# Design review: a minibinder against a SWIM-type domain

## The target and its site

The target is a SWIM-type domain-containing protein from Geodermatophilaceae, and the sequence used here may be just one domain of it.

Target sequence: MTRESTFAKGRRLLTEGRLNVRSVTAAEIVAVCRGDSAEVYAAGWAPGPGWTCTCPARTTECAHLVALRLVTVVTREHS

The starting design is a helical minibinder of 89 residues.

Starting sequence: SERRAFRRSLKIIDDVVDMYDAGEDLSEKDQMRIIEREKKAIVKLSKRRLRRVVNHLRRALRALRKKGASKDYIDLIMVLILNVKNQMN

The predicted pose of the binder on its target:
Amino acid sequence: MTRESTFAKGRRLLTEGRLNVRSVTAAEIVAVCRGDSAEVYAAGWAPGPGWTCTCPARTTECAHLVALRLVTVVTREHS
Amino acid sequence: SERRAFRRSLKIIDDVVDMYDAGEDLSEKDQMRIIEREKKAIVKLSKRRLRRVVNHLRRALRALRKKGASKDYIDLIMVLILNVKNQMN
């Protein structure tokens, strides 16, 4: 009956090897994440738009971005 | 200093094992707090010290698995390992 929380889903995406972090620099974070539907989403950070994910949720709080934040060291530039 | 941050990162890992040994459940809030604290501790560590942190995490993972620790504990350590390895890149 209990729905999987966004944190729990983000953690599961990581432990299932679905997140591929391509680049982590002061100027950008670039990653791809394979969702439960087998669709691959671009998740990342850039100075202008900030945190973005191409998933349907259209939010900075999606599980893909939760997963990304869990395994990247967050600096002031990426907040 | 880097030396103090390194010691802190090791202590955070030891504290996780101690929480398990004390029979504590890991809430999501606990997990998020632990992950954030470790991220802050490792942010400026050299690759040599990051390697030592990964080795310590792997030892903790083996110990927790041997003790039959819950999925929450195992997954937490796995996330910490992924975080440190990403920092080394």

All structures and binding effects described here come from prediction, and none is a laboratory measurement.

The site spans two helical stretches of the target. One presents F7, R11, L14 and T15, with S5 in an adjacent loop. The other presents R69, L70 and V71, then runs into a loop carrying T72 and V73. Strand residues V21 and V24 also border the site.

The binder meets this surface with helix 2, which reaches from S5 and F7 to V73, and helix 4, which runs from R11 past L14 to V71 and V73. Each candidate makes one mutation in the parent sequence, meaning the best design up to that point.

## Across both contact helices

Applied to the parent sequence, E28N is predicted to disfavor binding strongly. The binder's E28, in helix 2, hydrogen-bonds to target S5 and rests against the ring of F7. Asparagine is shorter and uncharged, so it may be unable to do both jobs. The model cannot place this candidate reliably on the target, which leaves that explanation untested.

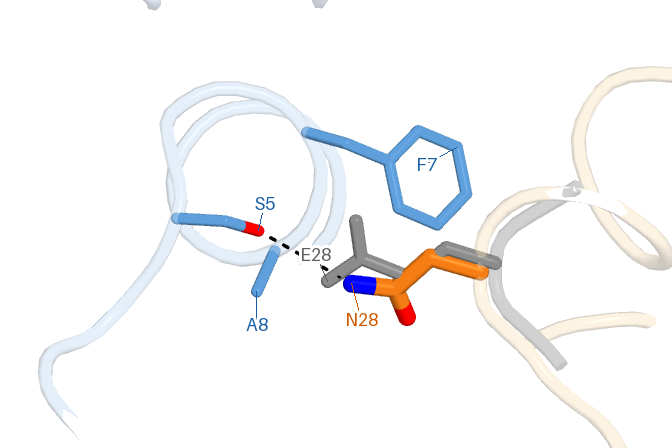
E28N near target S5, F7 and A8, with the old side chain in gray, the new one in orange and target residues in blue. Only one of the repeated predictions is pictured each time, with dashes for its possible hydrogen bonds; the description keeps to bonds found in a majority of the models.

The next candidate is Q31E, and the predicted verdict is a loss. Q31, a turn further along helix 2, lies against target F7 and hydrogen-bonds to R11. Glutamate keeps the ring contact and forms a salt bridge with R11, but the binder's D75 loses its own bridge to that arginine and M78 leaves target T15. With binder D72 and D75 already serving R11, another acid probably competes with them more than it helps.

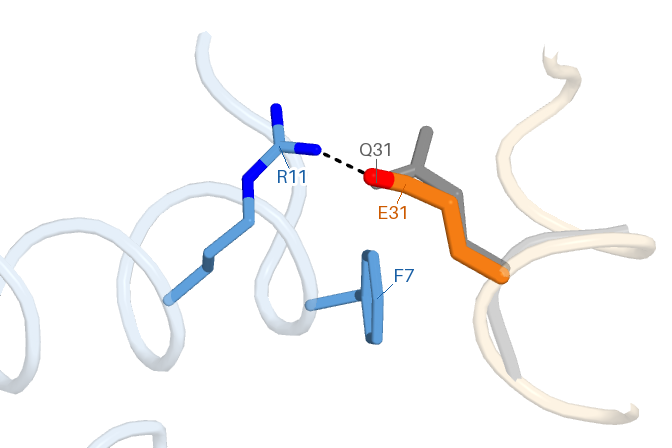
Q31E beside target F7 and R11.

With L82S, the binder is expected to bind much more weakly than the parent sequence. L82, in helix 4, sits against target L14 and V71. Serine only grazes V71 and no longer reaches L14. The likely cost is the loss of a hydrophobic side chain that covers both residues at once.

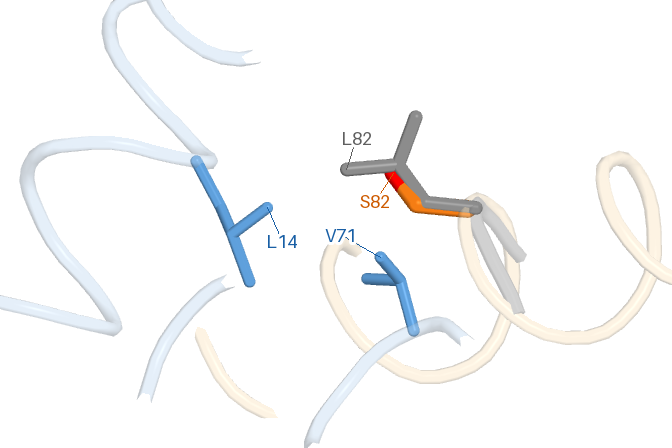
L82S with target L14 and V71.

Q87N is predicted to be roughly binding-neutral. Q87, near the binder's C-terminus, leans on target V73, while the shorter asparagine merely brushes V71 and V73. The original contact seems to contribute little, and the parent sequence stays as it is.

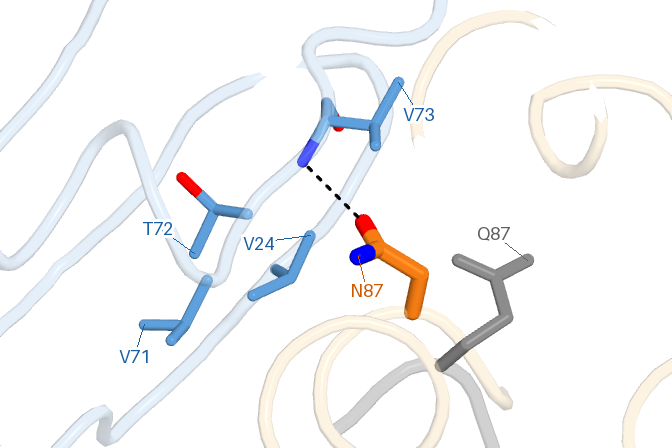
Q87N near target V24, V71, T72 and V73.

For I35N, the computed verdict is a loss. I35, in helix 2, makes a hydrophobic contact with target L70. Asparagine still touches L70 and adds a hydrogen bond to its backbone, while the binder's M78 loses contact with T15. A polar amide must shed water to sit against a leucine, and the new bond apparently does not repay that cost.

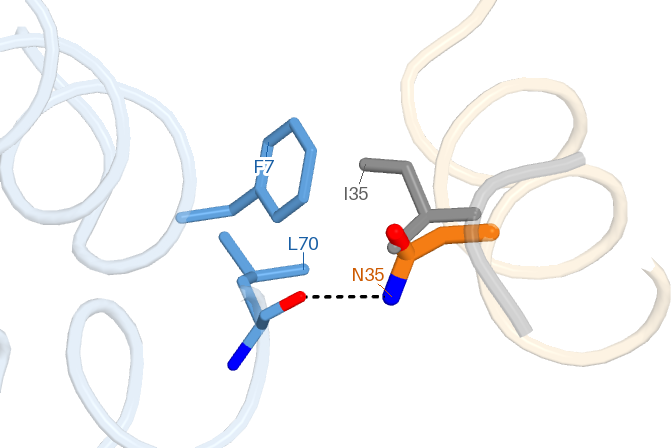
I35N beside target F7 and L70.

## Polar contacts with S5, R11 and the target backbone

The candidate carrying E28I is predicted to bind far more weakly than the parent sequence. Isoleucine could in principle lie against target F7, but it cannot take over the glutamate's hydrogen bond to S5. No trustworthy binding arrangement emerges, so it is only an inference that hydrophobic bulk is a poor substitute here.

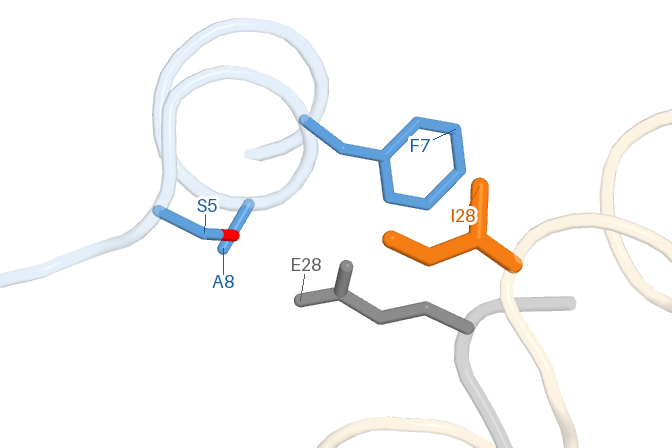
E28I near target S5, F7 and A8.

Introduced into the parent sequence, K39Y sharply disfavors binding in the model. K39, in helix 2, hydrogen-bonds to the backbone of target R69 and T72, where a helix gives way to a loop. Helix ends often expose carbonyl oxygens, which suit a positive amine on a flexible chain. A rigid tyrosine probably cannot reproduce that arrangement, though this candidate's position on the target is too uncertain to show it.

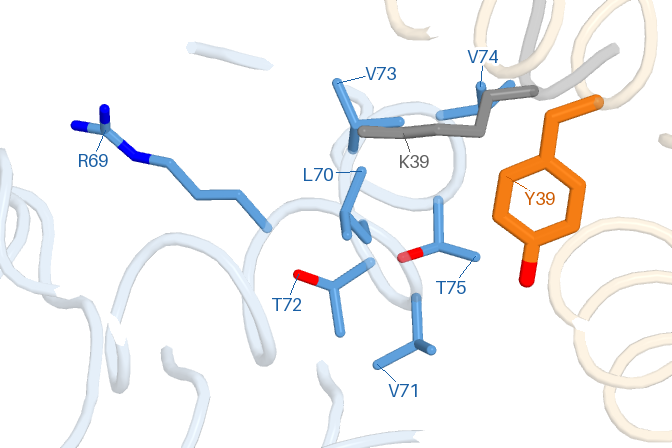
K39Y alongside the target stretch from R69 to T75.

D72N comes next, with a neutral predicted verdict. The binder's D72, in helix 4, forms a salt bridge with target R11, and asparagine replaces it with a hydrogen bond. A polar group of the same size appears sufficient, perhaps because D75 also supplies a negative charge near R11. The mutation is not carried forward.

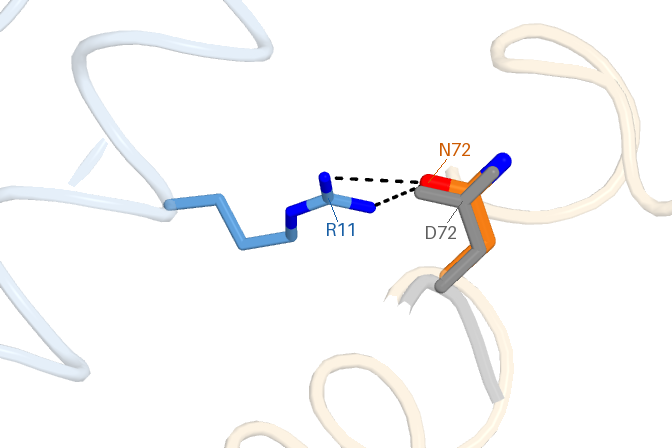
D72N facing target R11.

With Q31I, modelled binding is much weaker than for the parent sequence. Glutamine combines contact with target F7 and a hydrogen bond to R11, and the shorter, branched isoleucine has no polar tip for the second task. The model does not settle on a dependable complex. Together with Q31E, this suggests that the position needs a polar group but is poorly served by a negative one.

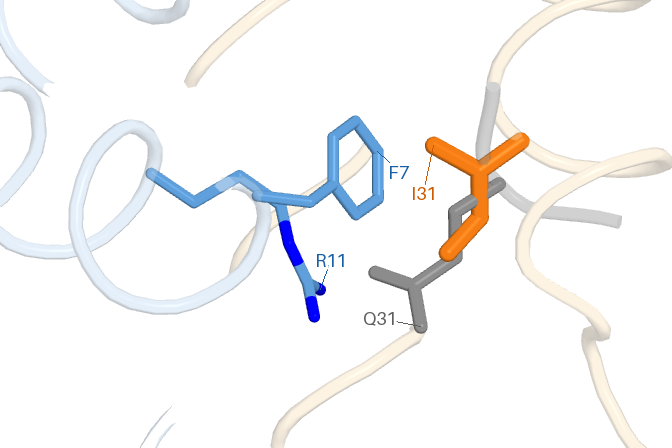
Q31I beside target F7 and R11.

## Position 82, helix 2 and the partners of R11

Applied to the parent sequence, L82G is expected to disfavor binding. Glycine keeps no lasting contact with the target where leucine met L14 and V71, and the binder's N86 also loses its hydrogen bond to the V71 backbone. This again points to a need for hydrophobic volume. The penalty is smaller than with serine, a difference the contacts do not explain.

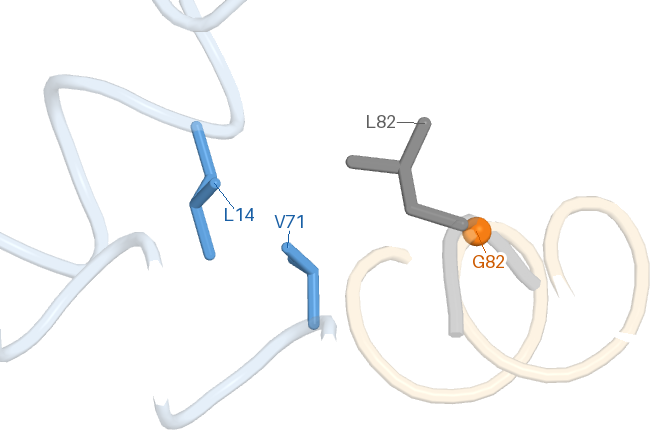
L82G with target L14 and V71.

For A41H, the predicted verdict is a gain. Position 41 lies in helix 2, and neither alanine nor histidine makes a persistent contact with the target. The interface therefore offers no explanation, although an indirect effect on the binder's own structure is possible. A41H is carried forward into the parent sequence.

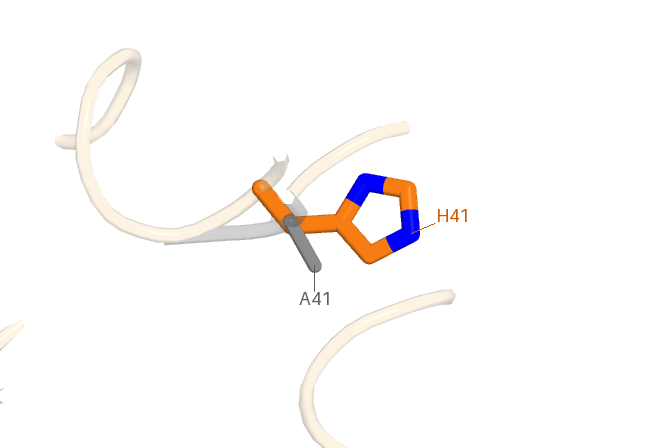
A41H, with no target residue close enough to be drawn.

The D72Y candidate is computed to bind far more weakly than this new parent sequence. Tyrosine lies against target R11, but the aspartate's salt bridge is gone. Since asparagine is tolerated, the missing charge alone is an unlikely cause. More plausibly, the ring is too bulky, or fails to offer R11 a well-placed hydrogen bond.

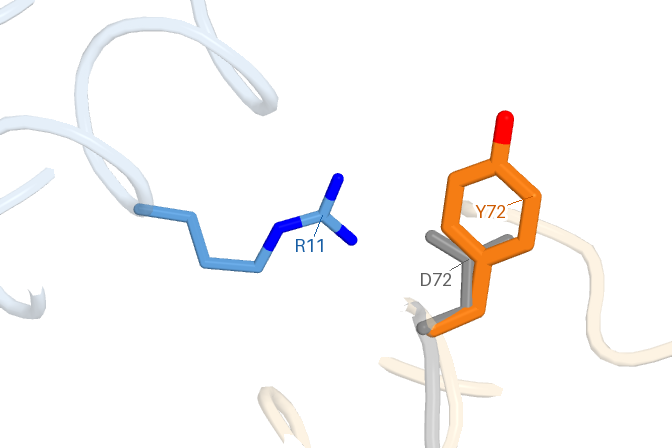
D72Y facing target R11.

Q31D is predicted to work heavily against binding. Aspartate is shorter than the glutamine that spans target F7 and R11, and it brings the same negative charge as glutamate. The model gives no credible placement from which to read new contacts. All three replacements fit the idea that position 31 needs reach and a neutral, hydrogen-bonding tip together.

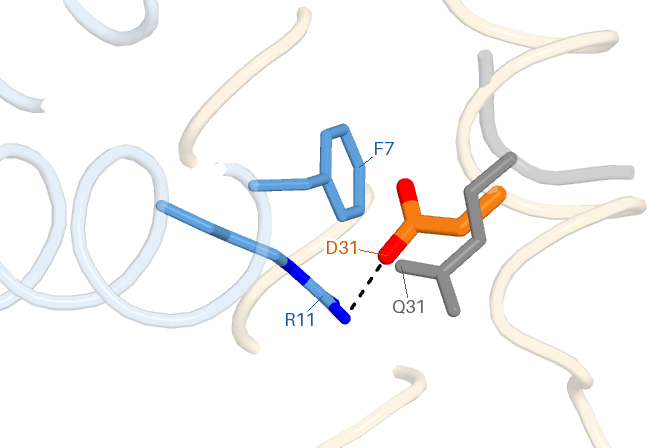
Q31D beside target F7 and R11.

## Helix 4 against V71

For L82Y, the computed verdict is a large loss. Tyrosine keeps the leucine's contact with target V71 but gives up L14. Elsewhere, the binder's D75 separates from T15 and N86 from V21, which suggests that the ring disturbs how helix 4 sits. With smaller and larger residues both faring worse, leucine's shape seems to matter along with its hydrophobicity.

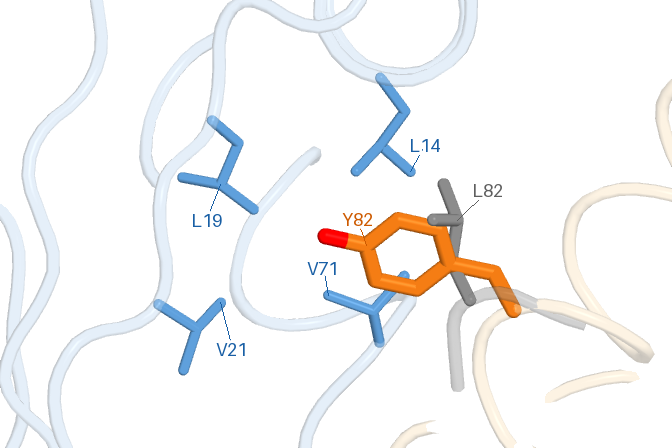
L82Y among target L14, L19, V21 and V71.

With N83L, the binder is predicted to bind much more strongly than the parent sequence. N83, in helix 4, hydrogen-bonds to the backbone of target L70 and touches V71. Leucine gives up that bond and lies against both V71 and T72. It probably buries this largely nonpolar surface more cheaply than an amide does, and it generally suits a helix better. The result mirrors I35N: at both positions, the model prefers an aliphatic side chain to an asparagine bonded to the L70 backbone. N83L joins A41H in the parent sequence.

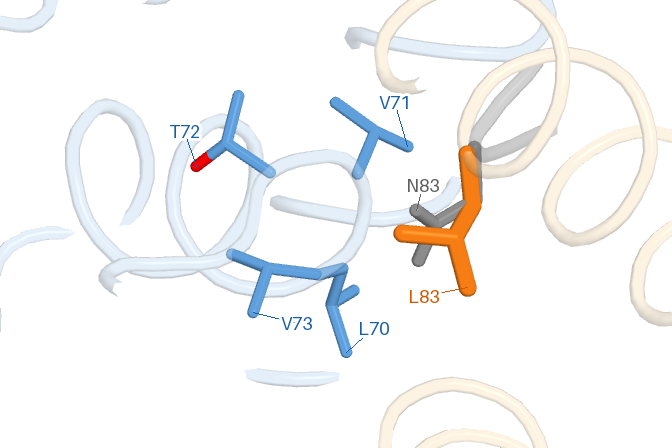
N83L against target L70, V71, T72 and V73.

## Along helix 2

Applied to the updated parent sequence, E28G disfavors predicted binding. Glycine loses the hydrogen bond to target S5 and keeps only a glancing contact with F7. The binder's M32 gains a contact with L70, which is evidently not enough to compensate. The drop is milder than for asparagine or isoleucine, but those were made in an earlier parent sequence, so the comparison is loose. All three are consistent with a need for glutamate's long, polar side chain.

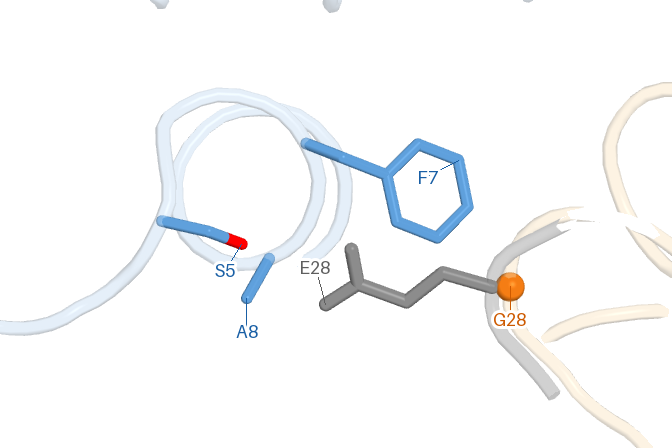
E28G near target S5, F7 and A8.

For K40E, the modelled verdict is neutral. Neither lysine nor glutamate at this helix 2 position holds a contact with the target, which probably explains why even a charge reversal makes little difference. The parent sequence keeps K40.

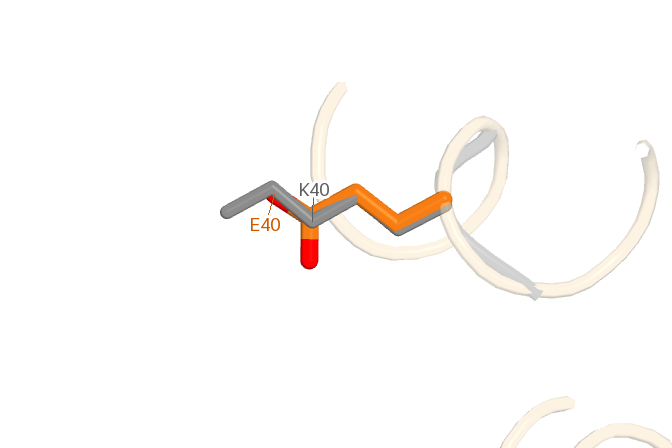
K40E, with no target residue near enough to appear.

The K39I candidate is expected to bind far more weakly than the parent sequence. In this background, K39 touches target V73 as well as hydrogen-bonding to the backbone of R69 and T72. Isoleucine might suit the valine, but its side chain cannot donate hydrogen bonds, and the model finds no reliable way to seat the binder. As with tyrosine, losing the long-reaching amine is the likeliest cause.

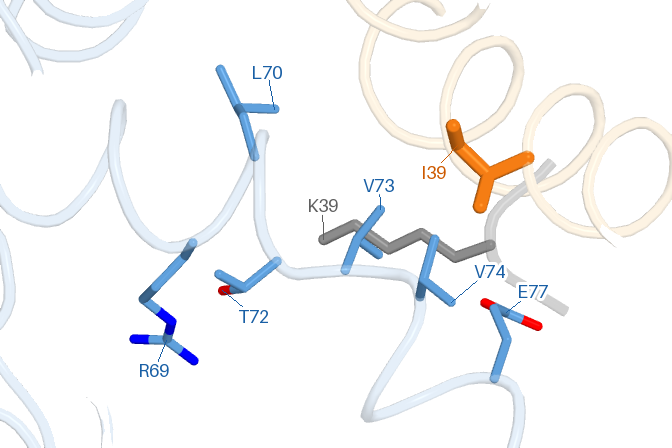
K39I near target R69, L70, T72, V73, V74 and E77.

## The resulting complex

The best design overall is A41H/N83L. It is predicted to bind much better than the starting design, and its interface is modelled with confidence.

Final sequence: SERRAFRRSLKIIDDVVDMYDAGEDLSEKDQMRIIEREKKHIVKLSKRRLRRVVNHLRRALRALRKKGASKDYIDLIMVLILLVKNQMN

Most of the starting contacts survive. L83 now meets target V71 and T72, K39 also touches V73, and N86 reaches V21 while keeping its bond to the V71 backbone. The binder's I42 and Q87 no longer hold their contacts with V73.

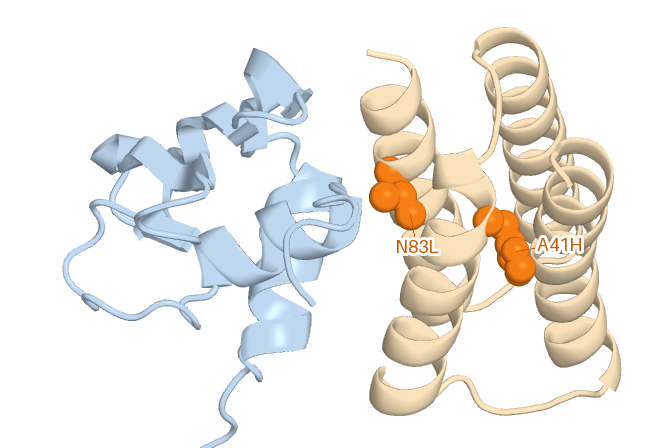
The whole final complex, with the target in pale blue, the binder in pale orange and the side chains that differ from the start as orange spheres.

## What this target wants

The predictions favor aliphatic side chains over target L14, L70 and V71: isoleucine at binder position 35 and leucine at 82 and 83. They disfavor asparagine at 35 and 83 despite its backbone hydrogen bond, and small or aromatic replacements at 82. The binder's M32, V43, M78, V79 and N86 complete the interface, but their importance is untested.

Around that hydrophobic center, the predictions favor specific polar residues. These are glutamate at 28 for target S5 and F7, glutamine at 31 for F7 and R11, and lysine at 39 for the backbone of R69 and T72. Every replacement tried at these positions lowers predicted binding. Beside target R11, where the binder's D75 forms a salt bridge, position 72 accepts aspartate or asparagine, while tyrosine there and an extra acid at 31 are best avoided.

Positions 40 and 87 each tolerate the one change tried, and histidine is favored at 41 for reasons the contacts do not reveal. The predictions mainly favor preserving the polar anchors at 28, 31 and 39 and covering the nonpolar surface with well-fitted aliphatic side chains, without giving up that fit for an extra hydrogen bond or salt bridge.